# Designing a Minibinder Against a DUF4440 Protein

The starting design was a 92-residue minibinder, modelled with two helices and an N-terminal loop lying against strands and loops of its target, a DUF4440 domain-containing protein from Roseomonas nepalensis. All structures and binding effects described here were predicted by computation, not measured in a laboratory.

Target sequence: MAVKAGTPVAPEDIALIRDWFARLAEHVRAVDFAPARALFAEDFIAFGTHTDFMNGRDNAEANQWRRVWPTIDGFTWRLDGVQAVVSPDRLHATGMAVWDSTGYREDGSPFDRLGRATVTFARETIGDPWVATHTHMSLFRGTPEVSHGRKPSRS

Starting binder sequence: SSFSFDSSFRRPTREGVASAREWALRRAREIERGEMSPERRAAYRDVVERRLAYYERALARADDDDDDDDDAFDPDDVRALIALARYLLERL

Computed backbone of the complex, before any changes:
Amino acid sequence: MAVKAGTPVAPEDIALIRDWFARLAEHVRAVDFAPARALFAEDFIAFGTHTDFMNGRDNAEANQWRRVWPTIDGFTWRLDGVQAVVSPDRLHATGMAVWDSTGYREDGSPFDRLGRATVTFARETIGDPWVATHTHMSLFRGTPEVSHGRKPSRS
Amino acid sequence: SSFSFDSSFRRPTREGVASAREWALRRAREIERGEMSPERRAAYRDVVERRLAYYERALARADDDDDDDDDAFDPDDVRALIALARYLLERL
Repeated sequence: MAVKAGTPVAPEDIALIRDWFARLAEHVRAVDFAPARALFAEDFIAFGTHTDFMNGRDNAEANQWRRVWPTIDGFTWRLDGVQAVVSPDRLHATGMAVWDSTGYREDGSPFDRLGRATVTFARETIGDPWVATHTHMSLFRGTPEVSHGRKPSRS
Repeated sequence: SSFSFDSSFRRPTREGVASAREWALRRAREIERGEMSPERRAAYRDVVERRLAYYERALARADDDDDDDDDAFDPDDVRALIALARYLLERL
């Protein structure tokens, strides 16, 4: 039996994955942590940009979201290009996407801060919104690692 | 919504102005080629509007006769950034 990555995904399942990405980007741009929490499982696992595992949604918020989201602008996913793999029971998925954003140097000058993400998802019932269980986000090589923006948070 | 963005843009340097020009031209090129999604256009319109407002306020403060600030910038650099922001807003 051959294993394939290219198995077609039900249109409604990938639509909900795209919605998850779009909603996350909205919260990143607004620097709005409270509604963003609903997108992630409490025991969600993240990789930090410069660290290994960040276990737990509270940890990722404190040590990743709050340190990065205020420093960047214009965060958007290339939604038409989202790729996904969904389990046979349609209760687990992996979504893969490329983002565009802008970072800032110490003098305020902008630079392109592009990257890609792999996100794993789960849900209890087919048709439910997807909830992230793991993210791995990485910048394209050559991108300055630090951004110096200072937007206030909304939550 | 209403939040302070002023500290993100700081006082420009000549090198920073050159970088901002290159950034602006790349965005304009993407728009001309139809390579910028509606969502990204809206997001960047918000960014550029905030940038314009910041630099307009910075220029107004420079005109208030307080020029012995150690971090003083060349007003022509700020005017260039204002022009770039307006150029982009016409296209976004």

On binder helix 1, Ala20 and Trp23 rested against target Pro110. Trp23 also touched target Thr102 and hydrogen-bonded to target Asp112, with which binder Arg26 and Arg27 formed salt bridges. Helix 2 ran past target Thr76, Asp100, Gly74, Asp73 and Tyr104, while the N-terminal loop reached target Asp107 and Gly149.

Each candidate carried one substitution in the binder and was compared with the reference, meaning the best design up to that point.

## The two helices

The first candidate changed arginine 26 to leucine, at a helix 1 position that had formed a salt bridge with target Asp112. With this substitution, the binder's predicted hold on the target loosened greatly, and the starting design remained the reference. The candidate could not be placed reliably on the target. Leucine offers a carboxylate neither charge nor hydrogen bonds, so the lost pairing was the likely cause.

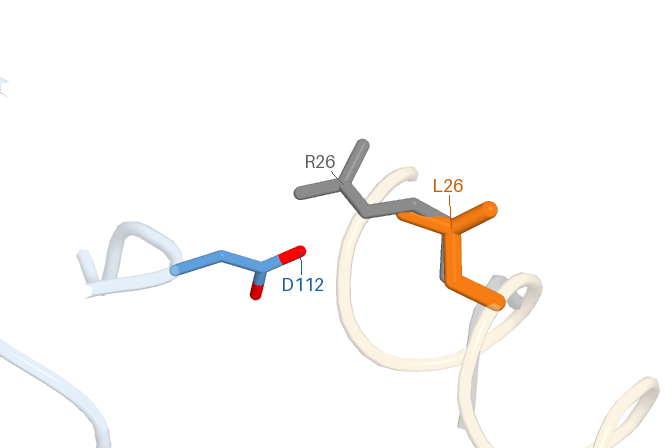
Arginine 26 to leucine, with the candidate laid onto the earlier design's pose, showing the old side chain in gray, the new one in orange and target Asp112 in blue. Here and below, any dashes link polar atoms that lie close in one sampled model; the text follows the consensus of the predictions, so the two can differ.

Consider tyrosine 44 to serine. On helix 2, the tyrosine had lain against target Gly74 and hydrogen-bonded to target Thr102. Relative to the reference, predicted affinity was raised, and Ser44 was carried forward. The serine made no lasting contact, but the binder shifted. Its Arg51 gained a hydrogen bond to the backbone of target Gly108, and its Arg50 moved away from the like charge of target Lys151, although the N-terminal loop lost some packing. Removing the bulky ring may have let the binder settle more favorably.

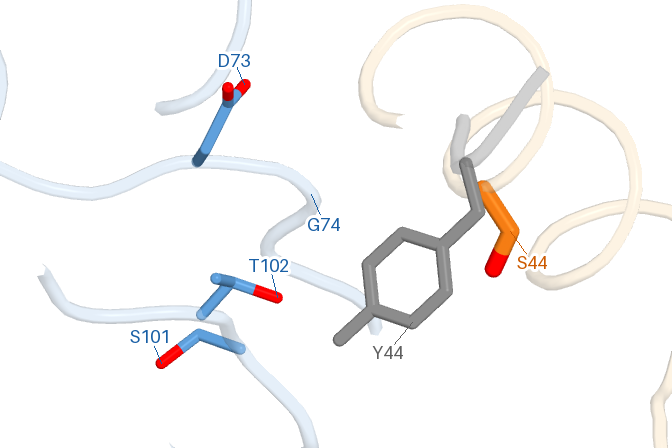
Tyrosine 44 to serine, with target Asp73, Gly74, Ser101 and Thr102.

Also on helix 2, a candidate changed glutamate 39 to arginine, replacing a side chain that touched target Leu79. Once this change was made, the binder was predicted to bind more loosely, so Glu39 stayed. The arginine lay against target Arg29 in a shifted pose. Binder Glu15 gained a salt bridge to target Arg105, but binder Ala20, Trp23 and Ala43 all lost packing. Bringing positive charges together probably disturbed the fit.

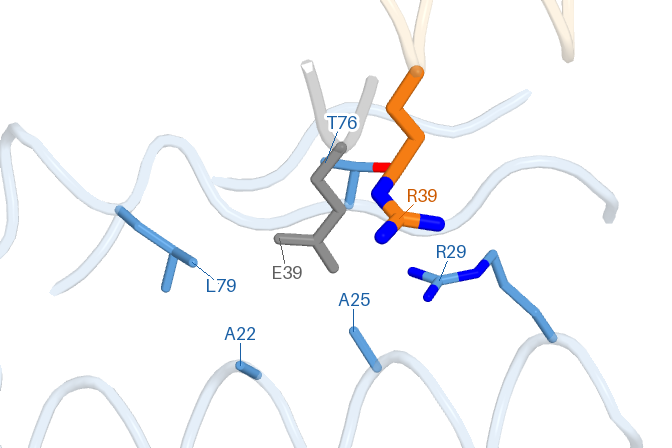
Glutamate 39 to arginine, with target Ala25, Arg29, Thr76 and Leu79.

On helix 1, the substitution of serine 19 to glutamate replaced a residue that only grazed target Arg105 and Ser109. With glutamate there, the modelled hold tightened, and this candidate became the reference. Glu19 packed against target Arg105 and formed a salt bridge with it, while binder Tyr54 gained contact with target Pro152. The longer side chain plausibly helped by reaching surface that serine had left almost unused.

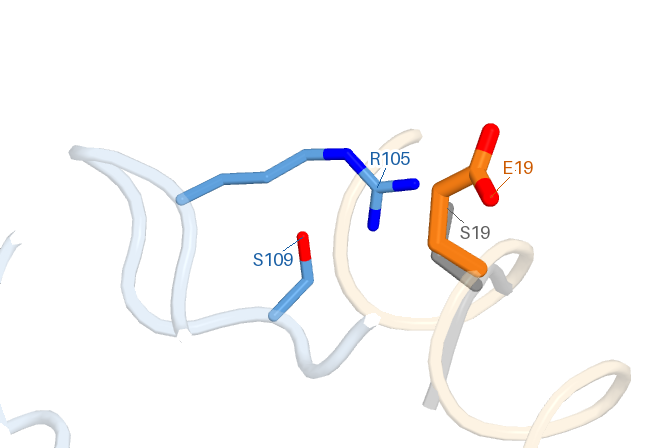
Serine 19 to glutamate, with target Arg105 and Ser109.

Take alanine 43 to glutamine, at a point where helix 2 rested on target Gly74. Computed affinity fell far below that of the reference, and the alanine was kept. The glutamine still touched Gly74 and added packing and a hydrogen bond to target Arg29, but binder Arg40 lost its contact with target Thr76. A glycine lets a partner approach closely, and the larger side chain may have hindered that approach despite its new interactions.

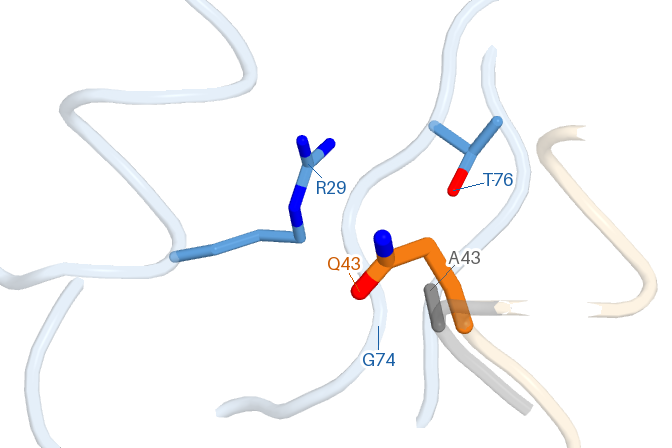
Alanine 43 to glutamine, with target Arg29, Gly74 and Thr76.

## The target's charged residues and nearby loops

In the binder's N-terminal loop, the change of threonine 13 to tyrosine replaced a hydrogen-bond partner of target Asp107. Once tyrosine was in place, the binder was expected to bind far more loosely, and the reference stood. Tyr13 found no stable partner, and the pose moved. Contacts appeared elsewhere, but helix 1 lost packing against target Arg105, Pro110 and Thr102. Both residues carry a hydroxyl, yet tyrosine presumably held it too far from the backbone to serve the same purpose.

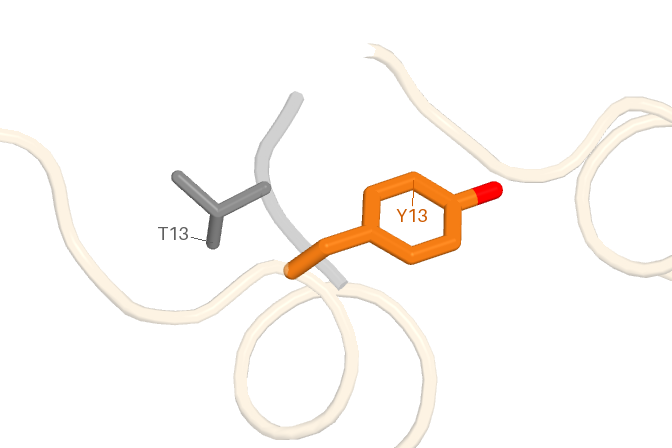
Threonine 13 to tyrosine, with the old binder laid onto the new pose and no target residue near enough to draw.

The next candidate changed arginine 50 to glutamine on helix 2, where the arginine had paired with target Asp73. With this substitution, the predicted hold weakened sharply, and Arg50 was retained. The glutamine packed against target Arg150 and hydrogen-bonded to it. Binder Arg10 and Val47 gained packing, while binder Arg40 parted from target Thr76. These neutral and packing contacts apparently could not make up for the salt bridge.

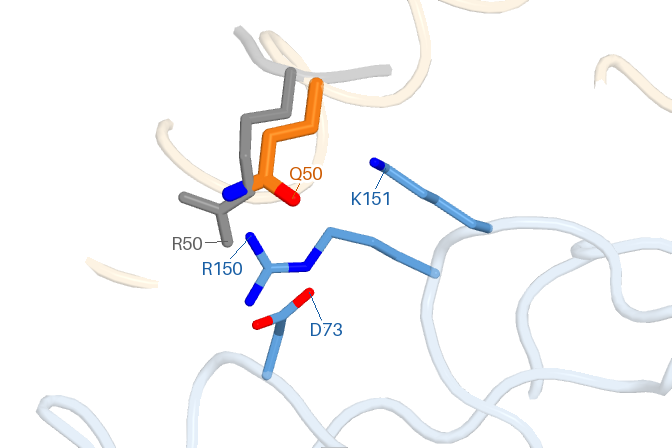
Arginine 50 to glutamine, with target Asp73, Arg150 and Lys151.

Consider glutamate 19 to isoleucine, which replaced the residue packed and salt-bridged against target Arg105. Predicted affinity was neither clearly raised nor lowered, and the reference kept Glu19. The isoleucine leaned on target Ser109 instead, and binder Thr13 lost its hydrogen bond to target Asp107. This suggested that packing from position 19 could serve about as well as a charge pair.

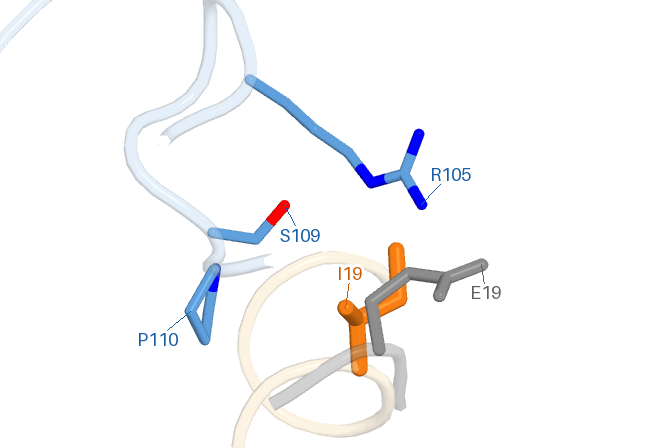
Glutamate 19 to isoleucine, with target Arg105, Ser109 and Pro110.

Further along helix 1, the substitution of arginine 27 to serine replaced a salt-bridge partner of target Asp112. Once serine was introduced, modelled binding became much looser, and the candidate was set aside. No dependable bound arrangement emerged. Serine is short and uncharged, and binder Arg26 seemingly could not secure this site without its neighbor.

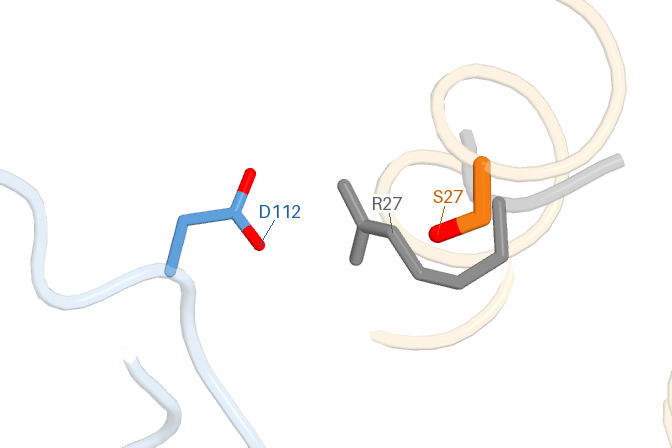
Arginine 27 to serine, with target Asp112.

Another candidate changed alanine 43 to arginine, at the helix 2 contact with target Gly74. With arginine there, the computed hold loosened greatly, so Ala43 remained. The binder's position on the target was too uncertain for contacts to be assigned. As with glutamine, excess bulk was a likely cause, perhaps compounded here by the positive charge of nearby target Arg29.

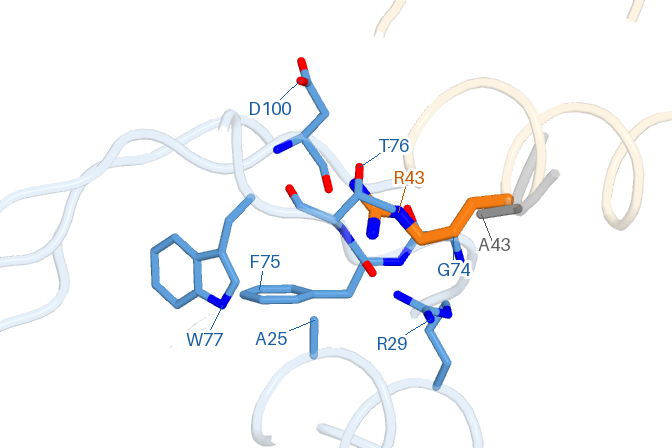
Alanine 43 to arginine, with the candidate laid onto the earlier design's pose, near target Arg29, Gly74, Thr76 and Asp100.

## The target surface from Tyr104 to Asp112

Take arginine 51 to leucine. This helix 2 arginine had lain against target Tyr104 and Pro110 and hydrogen-bonded to the backbone of target Gly108. Relative to the reference, predicted affinity rose, and Leu51 was carried forward. Leucine kept the packing and gave up the hydrogen bond. Binder Val47 now touched target Thr102, while binder Tyr54 met target Gly108 and hydrogen-bonded to the backbone of target Asp107. A shorter, uncharged side chain probably let the surrounding helix fit more closely.

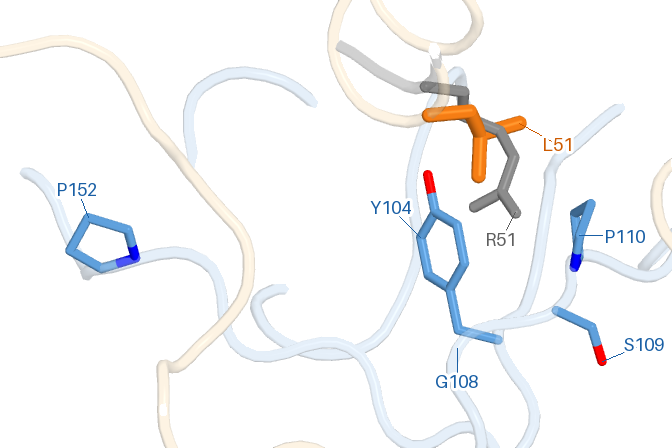
Arginine 51 to leucine, with target Tyr104, Gly108, Pro110 and Pro152.

The change of glutamate 19 to leucine again replaced the salt-bridge partner of target Arg105. Once it was made, the binder was predicted to bind about as before, and Glu19 stayed. Leucine still packed against Arg105, though binder Arg10 lost contact with target Glu106. Arginine has a hydrocarbon stem that a nonpolar residue can rest on, which supported the inference that reach mattered more than charge at position 19.

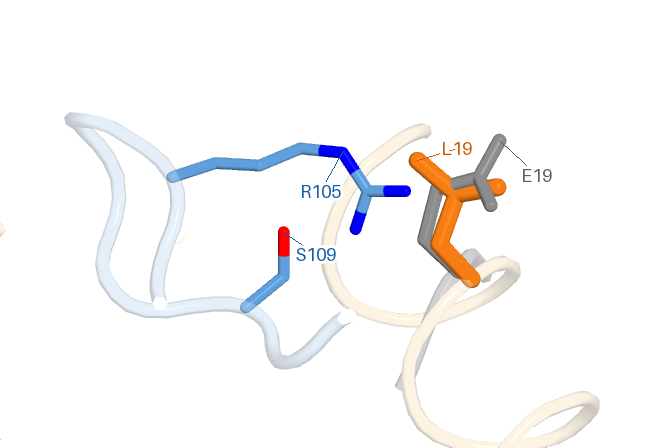
Glutamate 19 to leucine, with target Arg105 and Ser109.

The following candidate changed arginine 27 to histidine, at the salt bridge to target Asp112. With histidine, the expected hold on the target was far looser, and the reference was unchanged. His27 formed a hydrogen bond to Asp112 but no salt bridge. Histidine is shorter than arginine and mostly uncharged at neutral pH, so the site appeared to need more than a polar partner.

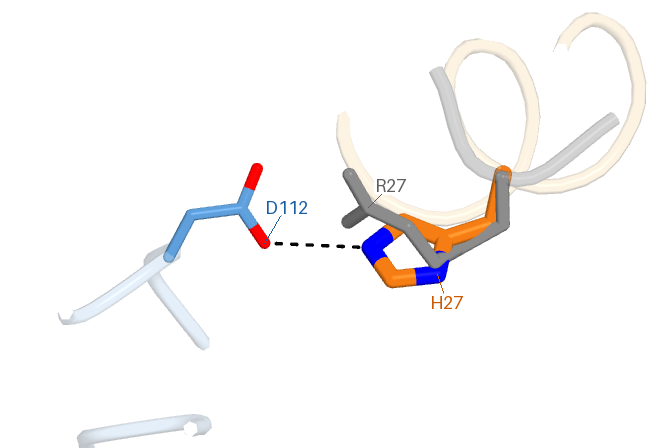
Arginine 27 to histidine, with target Asp112.

Consider alanine 20 to asparagine, where the helix 1 methyl group had rested on target Pro110. Computed affinity was greatly lowered, and Ala20 was kept. The asparagine only brushed target Ser109, Pro110 and Arg154. The binder shifted, and its Arg10, Thr13 and Glu19 each lost an interaction. A larger, polar group probably could not fit against the proline ring without displacing its neighbors.

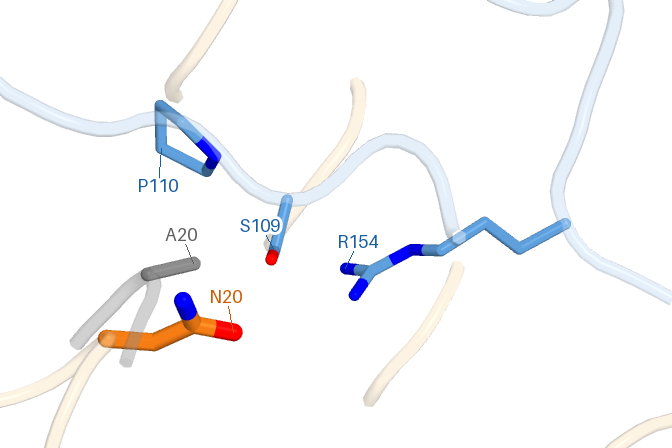
Alanine 20 to asparagine, with target Ser109, Pro110 and Arg154.

In the N-terminal loop, the substitution of proline 12 to lysine altered a residue in only glancing contact with target Asp107. Once lysine was present, the binder was predicted to bind much more loosely, so the proline stayed. Lys12 made no persistent contact, the pose moved, and binder Thr13 lost its hydrogen bond to Asp107. Proline restricts the backbone and may have held the loop in shape for that bond.

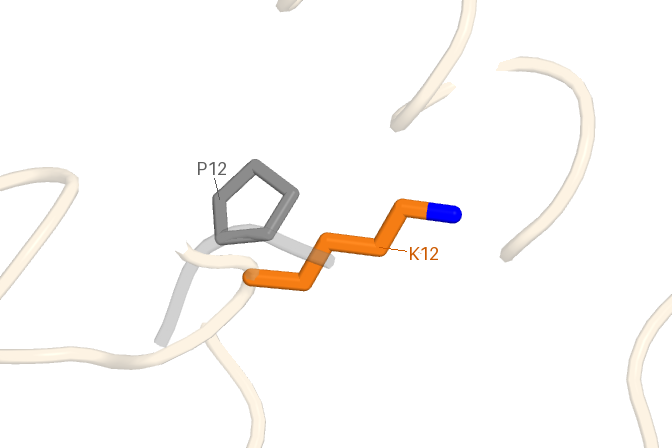
Proline 12 to lysine, with the old binder laid onto the new pose and no target residue near enough to draw.

On helix 2, a candidate changed leucine 51 to asparagine, replacing the side chain packed against target Tyr104 and Pro110. With asparagine, the modelled hold was essentially unchanged, and the reference kept Leu51. Asn51 exchanged that packing for a hydrogen bond to Tyr104. Since these similarly sized residues fared alike, the earlier gain over arginine probably owed more to reduced length or charge than to hydrophobicity.

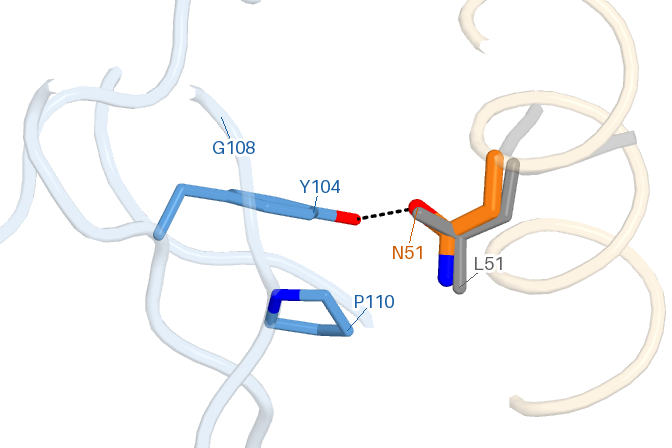
Leucine 51 to asparagine, with target Tyr104, Gly108 and Pro110.

Take arginine 27 to alanine, which put a methyl group where the arginine had paired with target Asp112. Predicted affinity dropped far below that of the reference, and Arg27 was retained. The candidate yielded no trustworthy pose. Alanine, serine and histidine all lacked arginine's combination of reach and positive charge, the simplest explanation for their shared outcome.

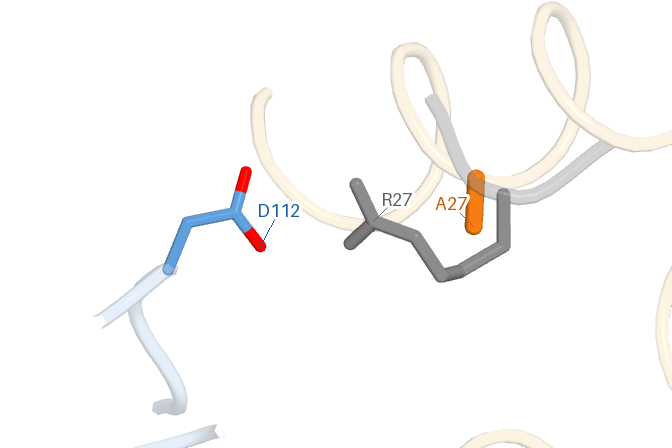
Arginine 27 to alanine, with target Asp112.

## The interface as a whole

The best design combined tyrosine 44 to serine, serine 19 to glutamate and arginine 51 to leucine. It was predicted to bind far better than the starting design, and its interface was modelled with confidence.

Final binder sequence: SSFSFDSSFRRPTREGVAEAREWALRRAREIERGEMSPERRAASRDVVERLLAYYERALARADDDDDDDDDAFDPDDVRALIALARYLLERL

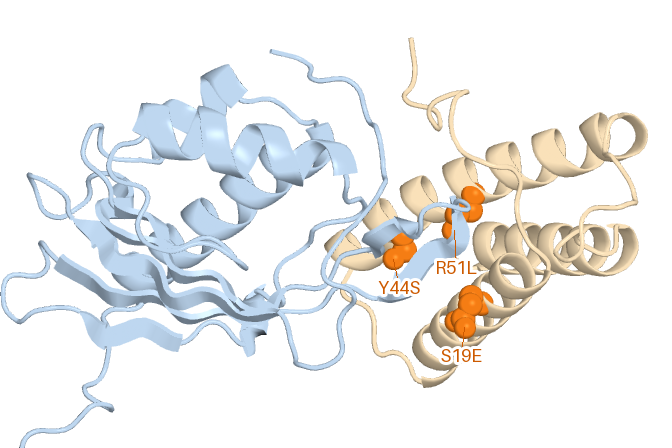
The final complex, with the target in pale blue, the binder in pale orange and the side chains that differ from the start as orange spheres.

The predictions favored long, positively charged side chains opposite the target's aspartates: binder Arg26 and Arg27 at Asp112, and binder Arg50 at Asp73. They favored alanine at binder positions 20 and 43, close against target Pro110 and Gly74, and an intact Pro12 and Thr13 in the binder loop beside target Asp107. Binder Trp23, Arg40, Val47 and Tyr54 also contributed contacts, although no candidate tested them.

Other binder positions allowed more choice. The predictions favored serine over tyrosine at 44, a side chain at 19 large enough to reach target Arg105 or Ser109, and a medium-sized, uncharged residue at 51 against target Tyr104. They disfavored neutral replacements for Arg26, Arg27 or Arg50, extra bulk at the alanines, and a positive charge at 39 beside target Arg29, even when such substitutions created new contacts.